# Building a nanobody against a TRAPPC2-like protein, mutation by mutation

Our target is the trafficking protein particle complex subunit 2-like protein from Rhabditida.

Target sequence: MVISVAIITKESSPLYLNVSEKESSREFDIQMFIYCSLDIVDEKVFGANKTLELYLGPLISDQNFKSFGYVTSTNVKMIIVTEVGDISLKDQDIRSMFKRLHSAYCNSLSNPFYVPGQLIKSKVLDETVKEIFAT

Starting nanobody: QVQLQESGGGLVEAGGSLRLSCLGSGLISSLDLVGWFRQAPGKEREFVASIYLKYGITNYADSVKGRFTISRDNAKNTVYLQMSSLKPEDTAVYYCAGKRYGEPTVWGQGTQVTVSS

This is the structural model for those sequences.
Amino acid sequence: MVISVAIITKESSPLYLNVSEKESSREFDIQMFIYCSLDIVDEKVFGANKTLELYLGPLISDQNFKSFGYVTSTNVKMIIVTEVGDISLKDQDIRSMFKRLHSAYCNSLSNPFYVPGQLIKSKVLDETVKEIFAT
Amino acid sequence: QVQLQESGGGLVEAGGSLRLSCLGSGLISSLDLVGWFRQAPGKEREFVASIYLKYGITNYADSVKGRFTISRDNAKNTVYLQMSSLKPEDTAVYYCAGKRYGEPTVWGQGTQVTVSS
């Protein structure tokens, strides 16, 4: 089950961070887990074994949470956090979620009132994330 | 084992400002994530703001975005919450919270903020 979605700029500023309402009591723990995951994003993008794909795959896992990463060509970082041990979520499901999330993110940038670098306020993005939480 | 203590609470008129301080008994820089929560009477404690110390990443609850700013001063071993444009709805006990990965959250004892109309 997906429990959180984050979009973070190349300068490490959050543009969007949503924690599933069911998980609100663990919000501080989930924030911590997301931020720890950024170290692995940096390794996969700039490290010796850097990937050629936008989808980075699994980032970190502990006894409660598992994170997956995705980075755009402009170095915007996307992180999906799931409960650990959810066998119903396959790698292809996570890839599909990132494609939808990336598309919604790009849609939000087309808003003429949006100022780049600021928090994203987008109904399309919110609906996309709500559908991801329902999967 | 860092212990956290809040200060700077008090009574303020709507539209006013306050700065809360969270002082650590040990080095705050030994924590990974520091934040502020608040609890109004009869309500659950809610997230207000956080700062991830390694990257300086800040995050805010929607209800306080644009009005509150979280920051740190390592020389003073303190994390601040600058509150402006205060509303009666901001009335609560404010708690400082700190976390290291894999460890339970450390909580301060709280400081009362009261915003009069």

Everything I say today about structure and binding comes from computation; none of it has been measured.

## Mutant 1: G35L and P104E

The first mutant pairs G35L, in CDR1, with P104E, in CDR3. My comment on the pair: it seems to help binding, by prediction, so both mutations are carried forward.

In the parent, Gly35 has no side chain and only grazes the target's Phe28. Leu35 packs against that ring. Glu104, like Pro104 before it, makes no steady contact with the target. The likely reason for the gain is added greasy surface against Phe28, though the two mutations arrive together and P104E could contribute in a way the contacts don't show.

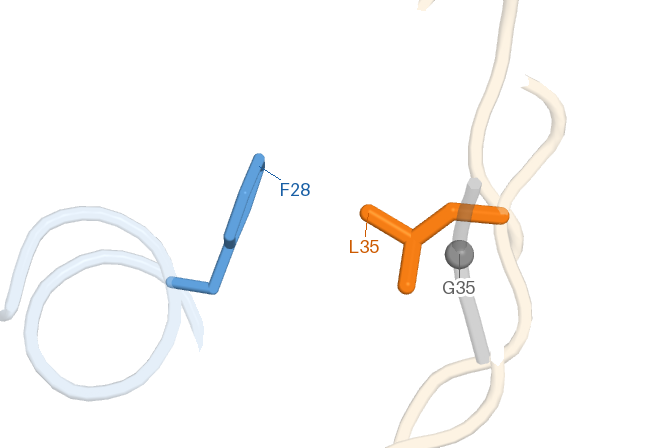
Close-up of G35L beside the target's Phe28, with the old side chain in gray, the new one in orange and the target in blue. Only one of the repeated predictions is pictured each time, with dashes for its possible hydrogen bonds; the text follows the consensus of the predictions, so the two can differ.

## Mutant 2: Y55R and G56N

Now we move to CDR2, with Y55R and its neighbor G56N. Together they seem to enhance the predicted affinity, and this mutant becomes the new parent.

Tyr55 packs on the target's Asp39 and hydrogen-bonds to it. Arg55 instead forms salt bridges with both Asp39 and Asp42, and lies along Leu38. It does sit near the target's Lys77, a like charge, which may cost something. Position 56 has no steady target contact before or after. The plausible reason for the gain is a positive charge facing two acids, but G56N can't be ruled out as a contributor.

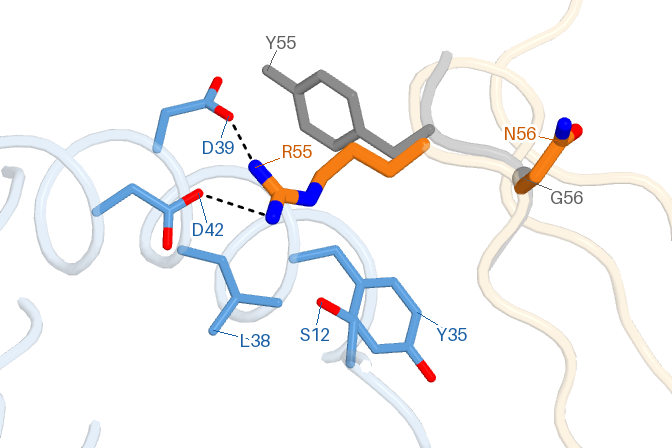
Close-up of Y55R and G56N near the target's Ser12, Tyr35, Leu38, Asp39 and Asp42.

## Mutant 3: D32N and L35G

Both mutations here are in CDR1: D32N, and L35G, which puts the original glycine back. With this pair, the binder is predicted to bind more loosely, so the parent stays.

Asn32 still rests on the target's Met32, just as Asp32 does. Gly35, though, gives up the packing on Phe28. Elsewhere, the binder's own Asp62 loses its salt bridge with the target's Lys121, while Ser50 gains a hydrogen bond to the target's Gln31. Lost nonpolar contact at position 35 is a reasonable suspect, and it fits what we saw in the first mutant, but D32N travels with it.

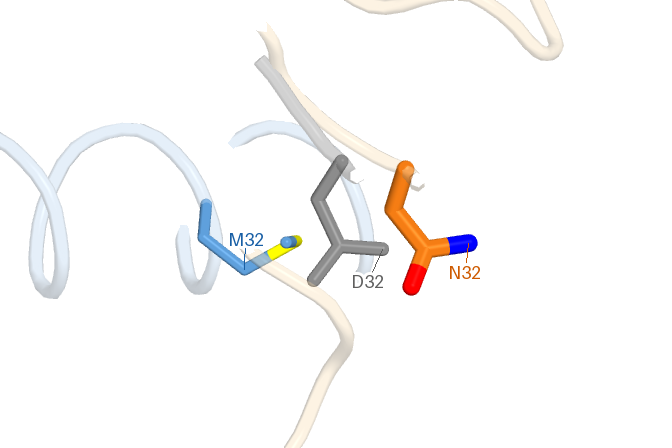
Close-up of D32N beside the target's Met32.

## Mutant 4: L35A and Y52F

Next come L35A in CDR1 and Y52F in CDR2. The affinity annotation for this pair reads: a predicted decline from the running best. We keep the parent.

Ala35 still touches Phe28, with a smaller side chain than leucine. Tyr52 packs on the target's Met32 and Tyr35; Phe52 keeps Tyr35, loses Met32 and picks up Cys36. Further off, the backbone hydrogen bond from Gly102 to the target's Asp29 disappears. Phenylalanine differs from tyrosine only by a hydroxyl, so the ring alone may not be enough at 52, but the smaller residue at 35 could equally be to blame.

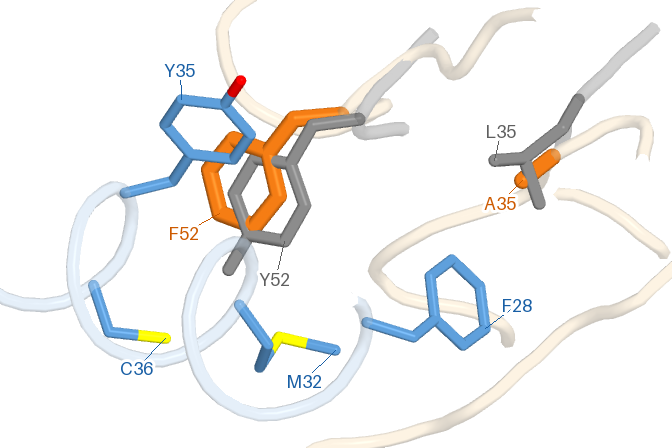
Close-up of Y52F and L35A near the target's Phe28, Met32, Tyr35 and Cys36.

## Mutant 5: L33F and Y52H

This mutant changes L33F in CDR1 and Y52H in CDR2. Our calculations indicate that the pair strongly disfavors complex formation with the target. The parent stands.

In the parent, Leu33 packs on the target's Phe28 and Met32, and Tyr52 on Met32 and Tyr35. For the mutant, the model doesn't settle on a complex we can trust, so there are no new contacts to read. One possible reason is that phenylalanine is bulkier than leucine and histidine more polar than tyrosine, in a largely nonpolar patch. Which of the two matters more, we can't say.

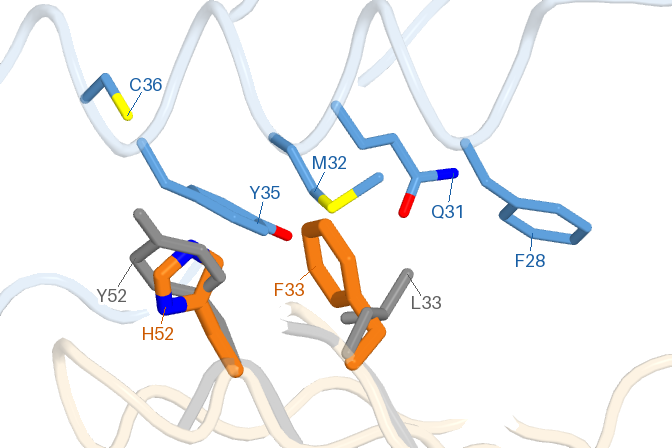
Close-up of Y52H and L33F, with the variant laid onto the earlier design's pose, near the target's Phe28, Gln31, Met32, Tyr35 and Cys36.

## Mutant 6: L35I and Y101M

Here we have L35I in CDR1 and Y101M in CDR3. My comment: the pair seems to hurt binding badly, by prediction. It is set aside.

Ile35 still packs on Phe28. The larger change is at 101. Tyr101 packs on the target's Asp29, Met32, Phe33 and Phe65 and hydrogen-bonds to Asp62. Met101 holds only Met32 and Cys36. A methionine side chain has no hydroxyl to make that hydrogen bond, which probably contributes to the loss.

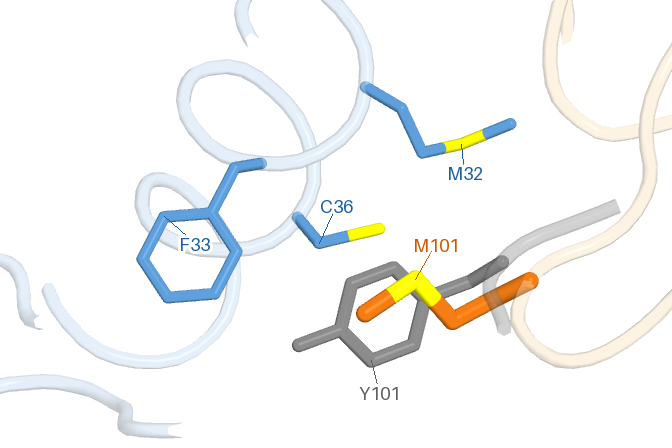
Close-up of Y101M, with the old binder laid onto the new pose, near the target's Met32, Phe33 and Cys36.

## Mutant 7: L35S and K99N

The mutations are L35S in CDR1 and K99N in CDR3. Together they seem to diminish the predicted affinity sharply, and the parent is unchanged.

Ser35 makes no steady contact, so the packing on Phe28 goes. Asn99 still packs on Phe28 and Met32, as Lys99 does, but the salt bridge with the target's Asp29 is lost. Asparagine carries no charge to pair with that acid. Both changes remove something, and they aren't separated here.

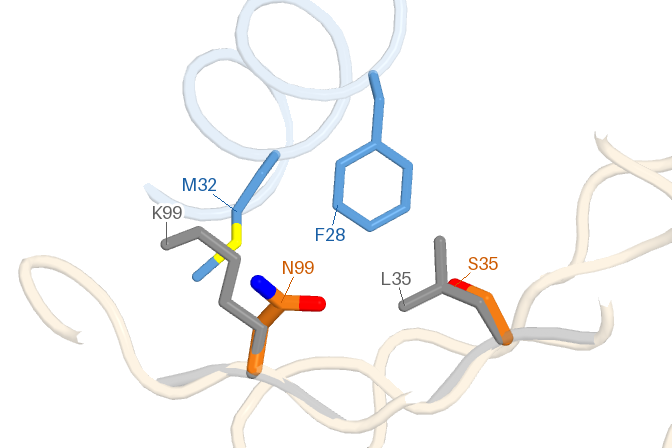
Close-up of K99N and L35S, with the old binder laid onto the new pose, near the target's Phe28 and Met32.

## Mutant 8: L33V and Y101N

We return to two familiar positions with L33V in CDR1 and Y101N in CDR3. With these mutations, the binder is predicted to bind far more loosely, and we stay with the parent.

There is again no reliable modelled complex, so we reason only from what the parent has: Leu33 on Phe28 and Met32, and Tyr101 with its broad packing and its hydrogen bond to the target's Asp62. Valine is smaller than leucine, and asparagine has no aromatic ring. Either could plausibly weaken the nonpolar contact.

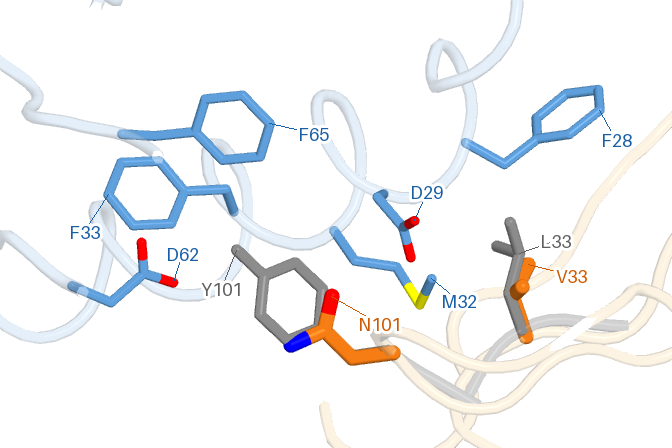
Close-up of Y101N and L33V, with the variant laid onto the earlier design's pose, near the target's Phe28, Asp29, Met32, Phe33, Asp62 and Phe65.

## Mutant 9: I57H and K99Y

This one combines I57H in CDR2 with K99Y in CDR3. Affinity annotation: a large predicted decline from the running best. Neither mutation is kept.

Ile57 packs on the target's Ser12, Pro14 and Tyr35, and Lys99 reaches Asp29. The mutant gives no dependable pose. Tyrosine lacks the positive charge that pairs with Asp29, which is a likely part of the problem; the polar histidine at 57 may be another.

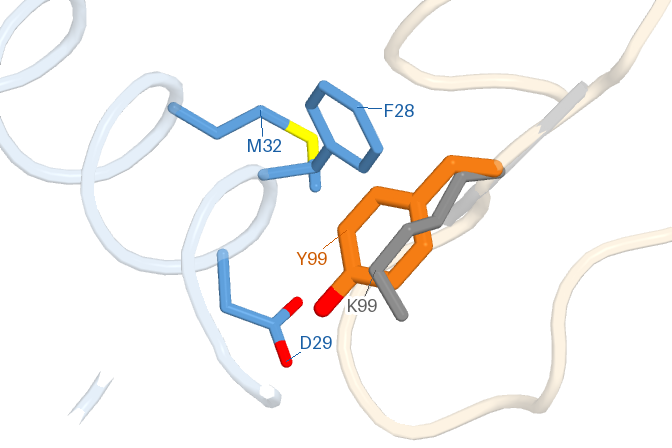
Close-up of K99Y, with the variant laid onto the earlier design's pose, near the target's Phe28, Asp29 and Met32.

## Mutant 10: R55E and R100F

Now R55E in CDR2 and R100F in CDR3. Our calculations indicate that this pair heavily disfavors complex formation with the target, and the parent holds.

Arg55 carries the salt bridges to the target's Asp39 and Asp42. Glu55 would bring a negative charge to two negative charges, so repulsion is the natural inference. Arg100 makes only slight contact with Asp29 and Met32, so its replacement looks less telling, but with no trustworthy pose we can't exclude it.

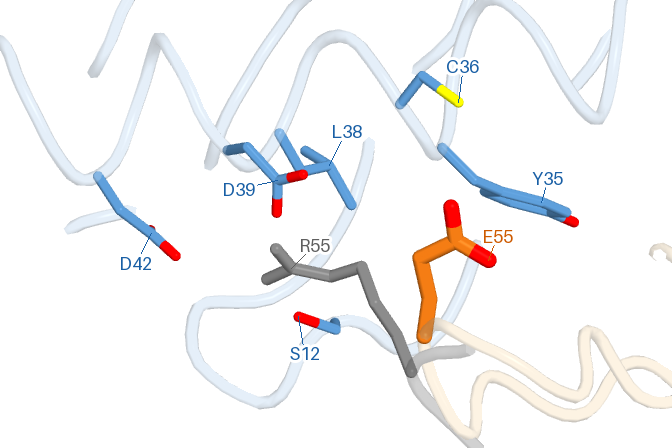
Close-up of R55E, with the variant laid onto the earlier design's pose, near the target's Ser12, Tyr35, Cys36, Leu38, Asp39 and Asp42.

## Mutant 11: L35P and I57L

The pair is L35P in CDR1 and I57L in CDR2. My comment: it seems to hurt binding severely, by prediction. Both are dropped.

Leu35 packs on Phe28 and Ile57 on Ser12, Pro14 and Tyr35, and the model finds no convincing complex once they change. I57L swaps one greasy side chain for another of the same size. Proline restricts the backbone, so L35P is the likelier culprit, though that remains a guess.

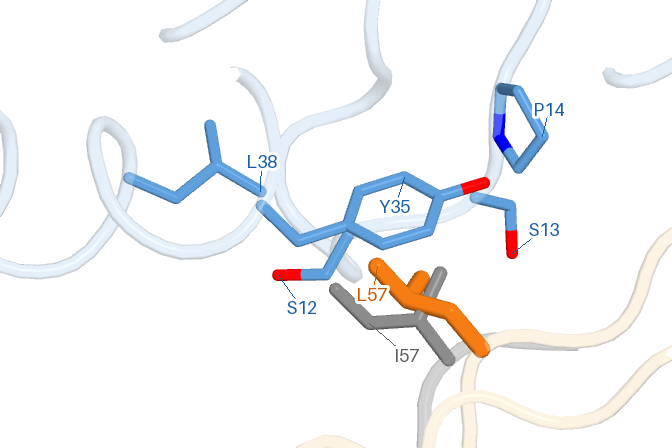
Close-up of I57L near the target's Ser12, Ser13, Pro14, Tyr35 and Leu38.

## Mutant 12: L31F and K54P

Here are L31F in CDR1 and K54P in CDR2. Together they seem to enhance the predicted affinity, and this mutant becomes the parent.

Neither position has a steady target contact, before or after. Lys54 did pair with the target's Asp39 in the starting nanobody, but no longer does in this parent. The binder's Asp62 even loses its packing on the target's Lys121. The contacts simply don't explain the gain.

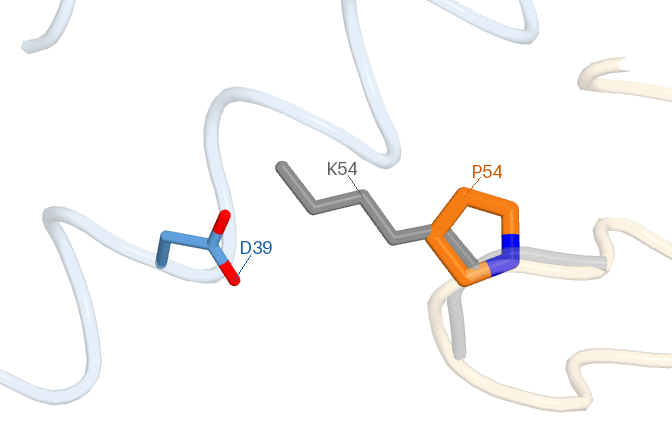
Close-up of K54P near the target's Asp39.

## Mutant 13: R100S and Y101W

Two neighbors in CDR3 change: R100S and Y101W. With both in place, the binder is expected to bind much more loosely, so the parent remains.

Trp101 keeps Met32 and Phe33 and adds Cys36, but loses Asp29, Phe65 and the hydrogen bond to the target's Asp62. Gly102's backbone hydrogen bond to Asp29 goes too, while Arg55 gains one to Ser12. Tryptophan is aromatic but larger than tyrosine, so a ring alone doesn't appear to satisfy this site. Ser100, like Arg100, has little contact.

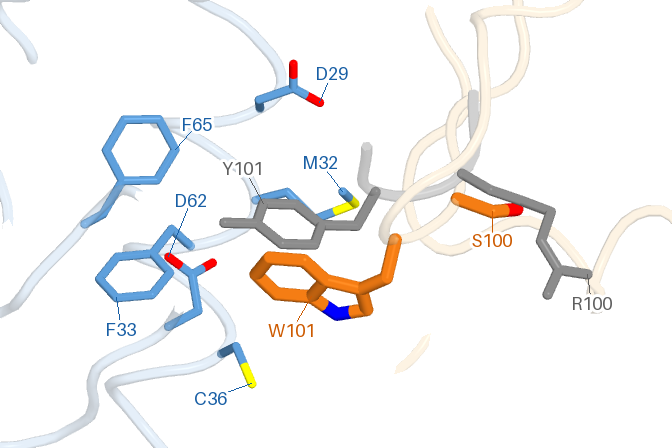
Close-up of Y101W and R100S near the target's Asp29, Met32, Phe33, Cys36, Asp62 and Phe65.

## Mutant 14: D32M and K99L

Next, D32M in CDR1 and K99L in CDR3. Affinity annotation: again a large predicted decline from the running best. We don't carry them forward.

Met32 on the binder actually gains packing, on the target's Met32 and Cys36. Leu99 packs on Phe28, Asp29 and Met32 but can't form the salt bridge with Asp29. More greasy contact evidently doesn't compensate in the prediction, and the missing charge is a sensible suspect.

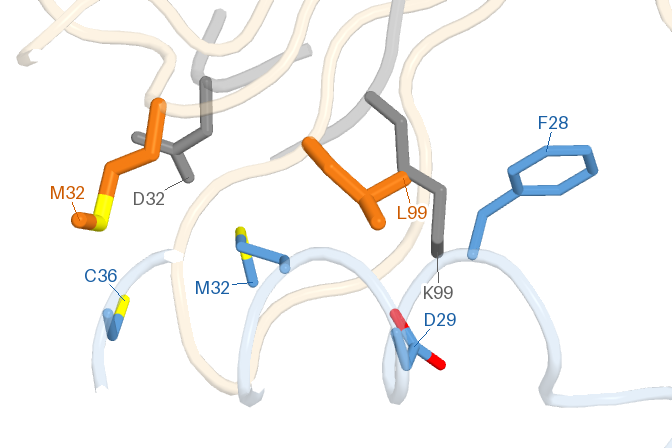
Close-up of K99L and D32M near the target's Phe28, Asp29, Met32 and Cys36.

## Mutant 15: Y52R and N59Y

This mutant has two CDR2 mutations, Y52R and N59Y. Our calculations indicate that they strongly disfavor complex formation with the target, so the parent is kept.

Tyr52 packs on Met32 and Tyr35, and Asn59 on the target's Pro14. No reliable pose emerges for the mutant. A charged arginine is probably a poor replacement for an aromatic ring on that patch; the bulkier Tyr59 may also matter.

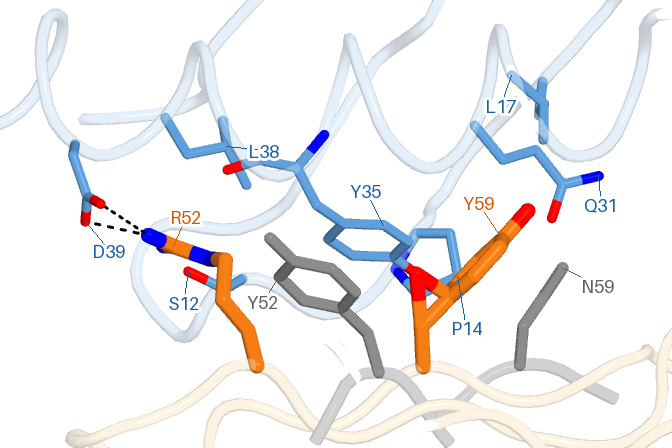
Close-up of N59Y and Y52R near the target's Ser12, Pro14, Leu17, Gln31, Tyr35, Leu38 and Asp39.

## The final design

The overall best is the twelfth mutant, predicted to bind far better than the starting nanobody. It carries L31F, G35L, K54P, Y55R, G56N and P104E.

Final nanobody: QVQLQESGGGLVEAGGSLRLSCLGSGLISSFDLVLWFRQAPGKEREFVASIYLPRNITNYADSVKGRFTISRDNAKNTVYLQMSSLKPEDTAVYYCAGKRYGEETVWGQGTQVTVSS

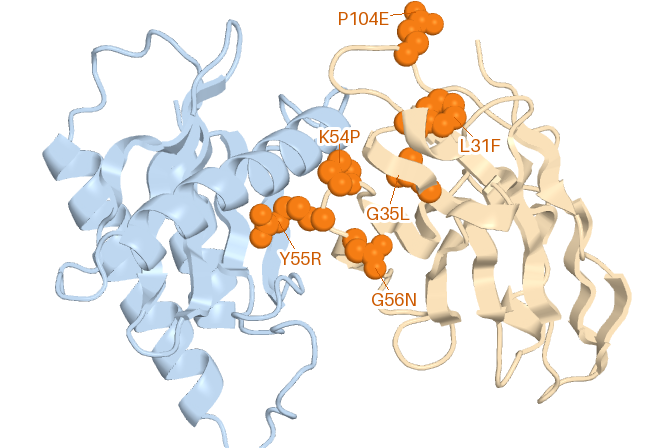
The whole final complex, with the target in pale blue, the binder in pale orange and the side chains that differ from the start as orange spheres.

## What this target wants from a binder

The predictions favor a greasy CDR1 facing the target's Phe28 and Met32. Leucine is the best residue seen at 33 and 35; glycine, alanine, serine, isoleucine and proline at 35 all come with predicted losses, as do phenylalanine and valine at 33. In CDR2, the predictions favor tyrosine at 52, over Met32 and Tyr35, and isoleucine at 57, near Pro14.

Around that surface, the target presents acids. The predictions favor arginine at 55 for Asp39 and Asp42, and lysine at 99 for Asp29. They favor tyrosine at 101, which combines broad packing with a hydrogen bond to Asp62; mutants with methionine, asparagine or tryptophan there are all predicted to do much worse.

What to avoid, then, is a negative charge at 55, an uncharged residue at 99, and trading away Tyr101 for size or grease alone. Keep some doubt, because every mutant changes two positions at once, so no single mutation is proven responsible. And the predicted gain that came with L31F and K54P reminds us that contacts don't tell the whole story.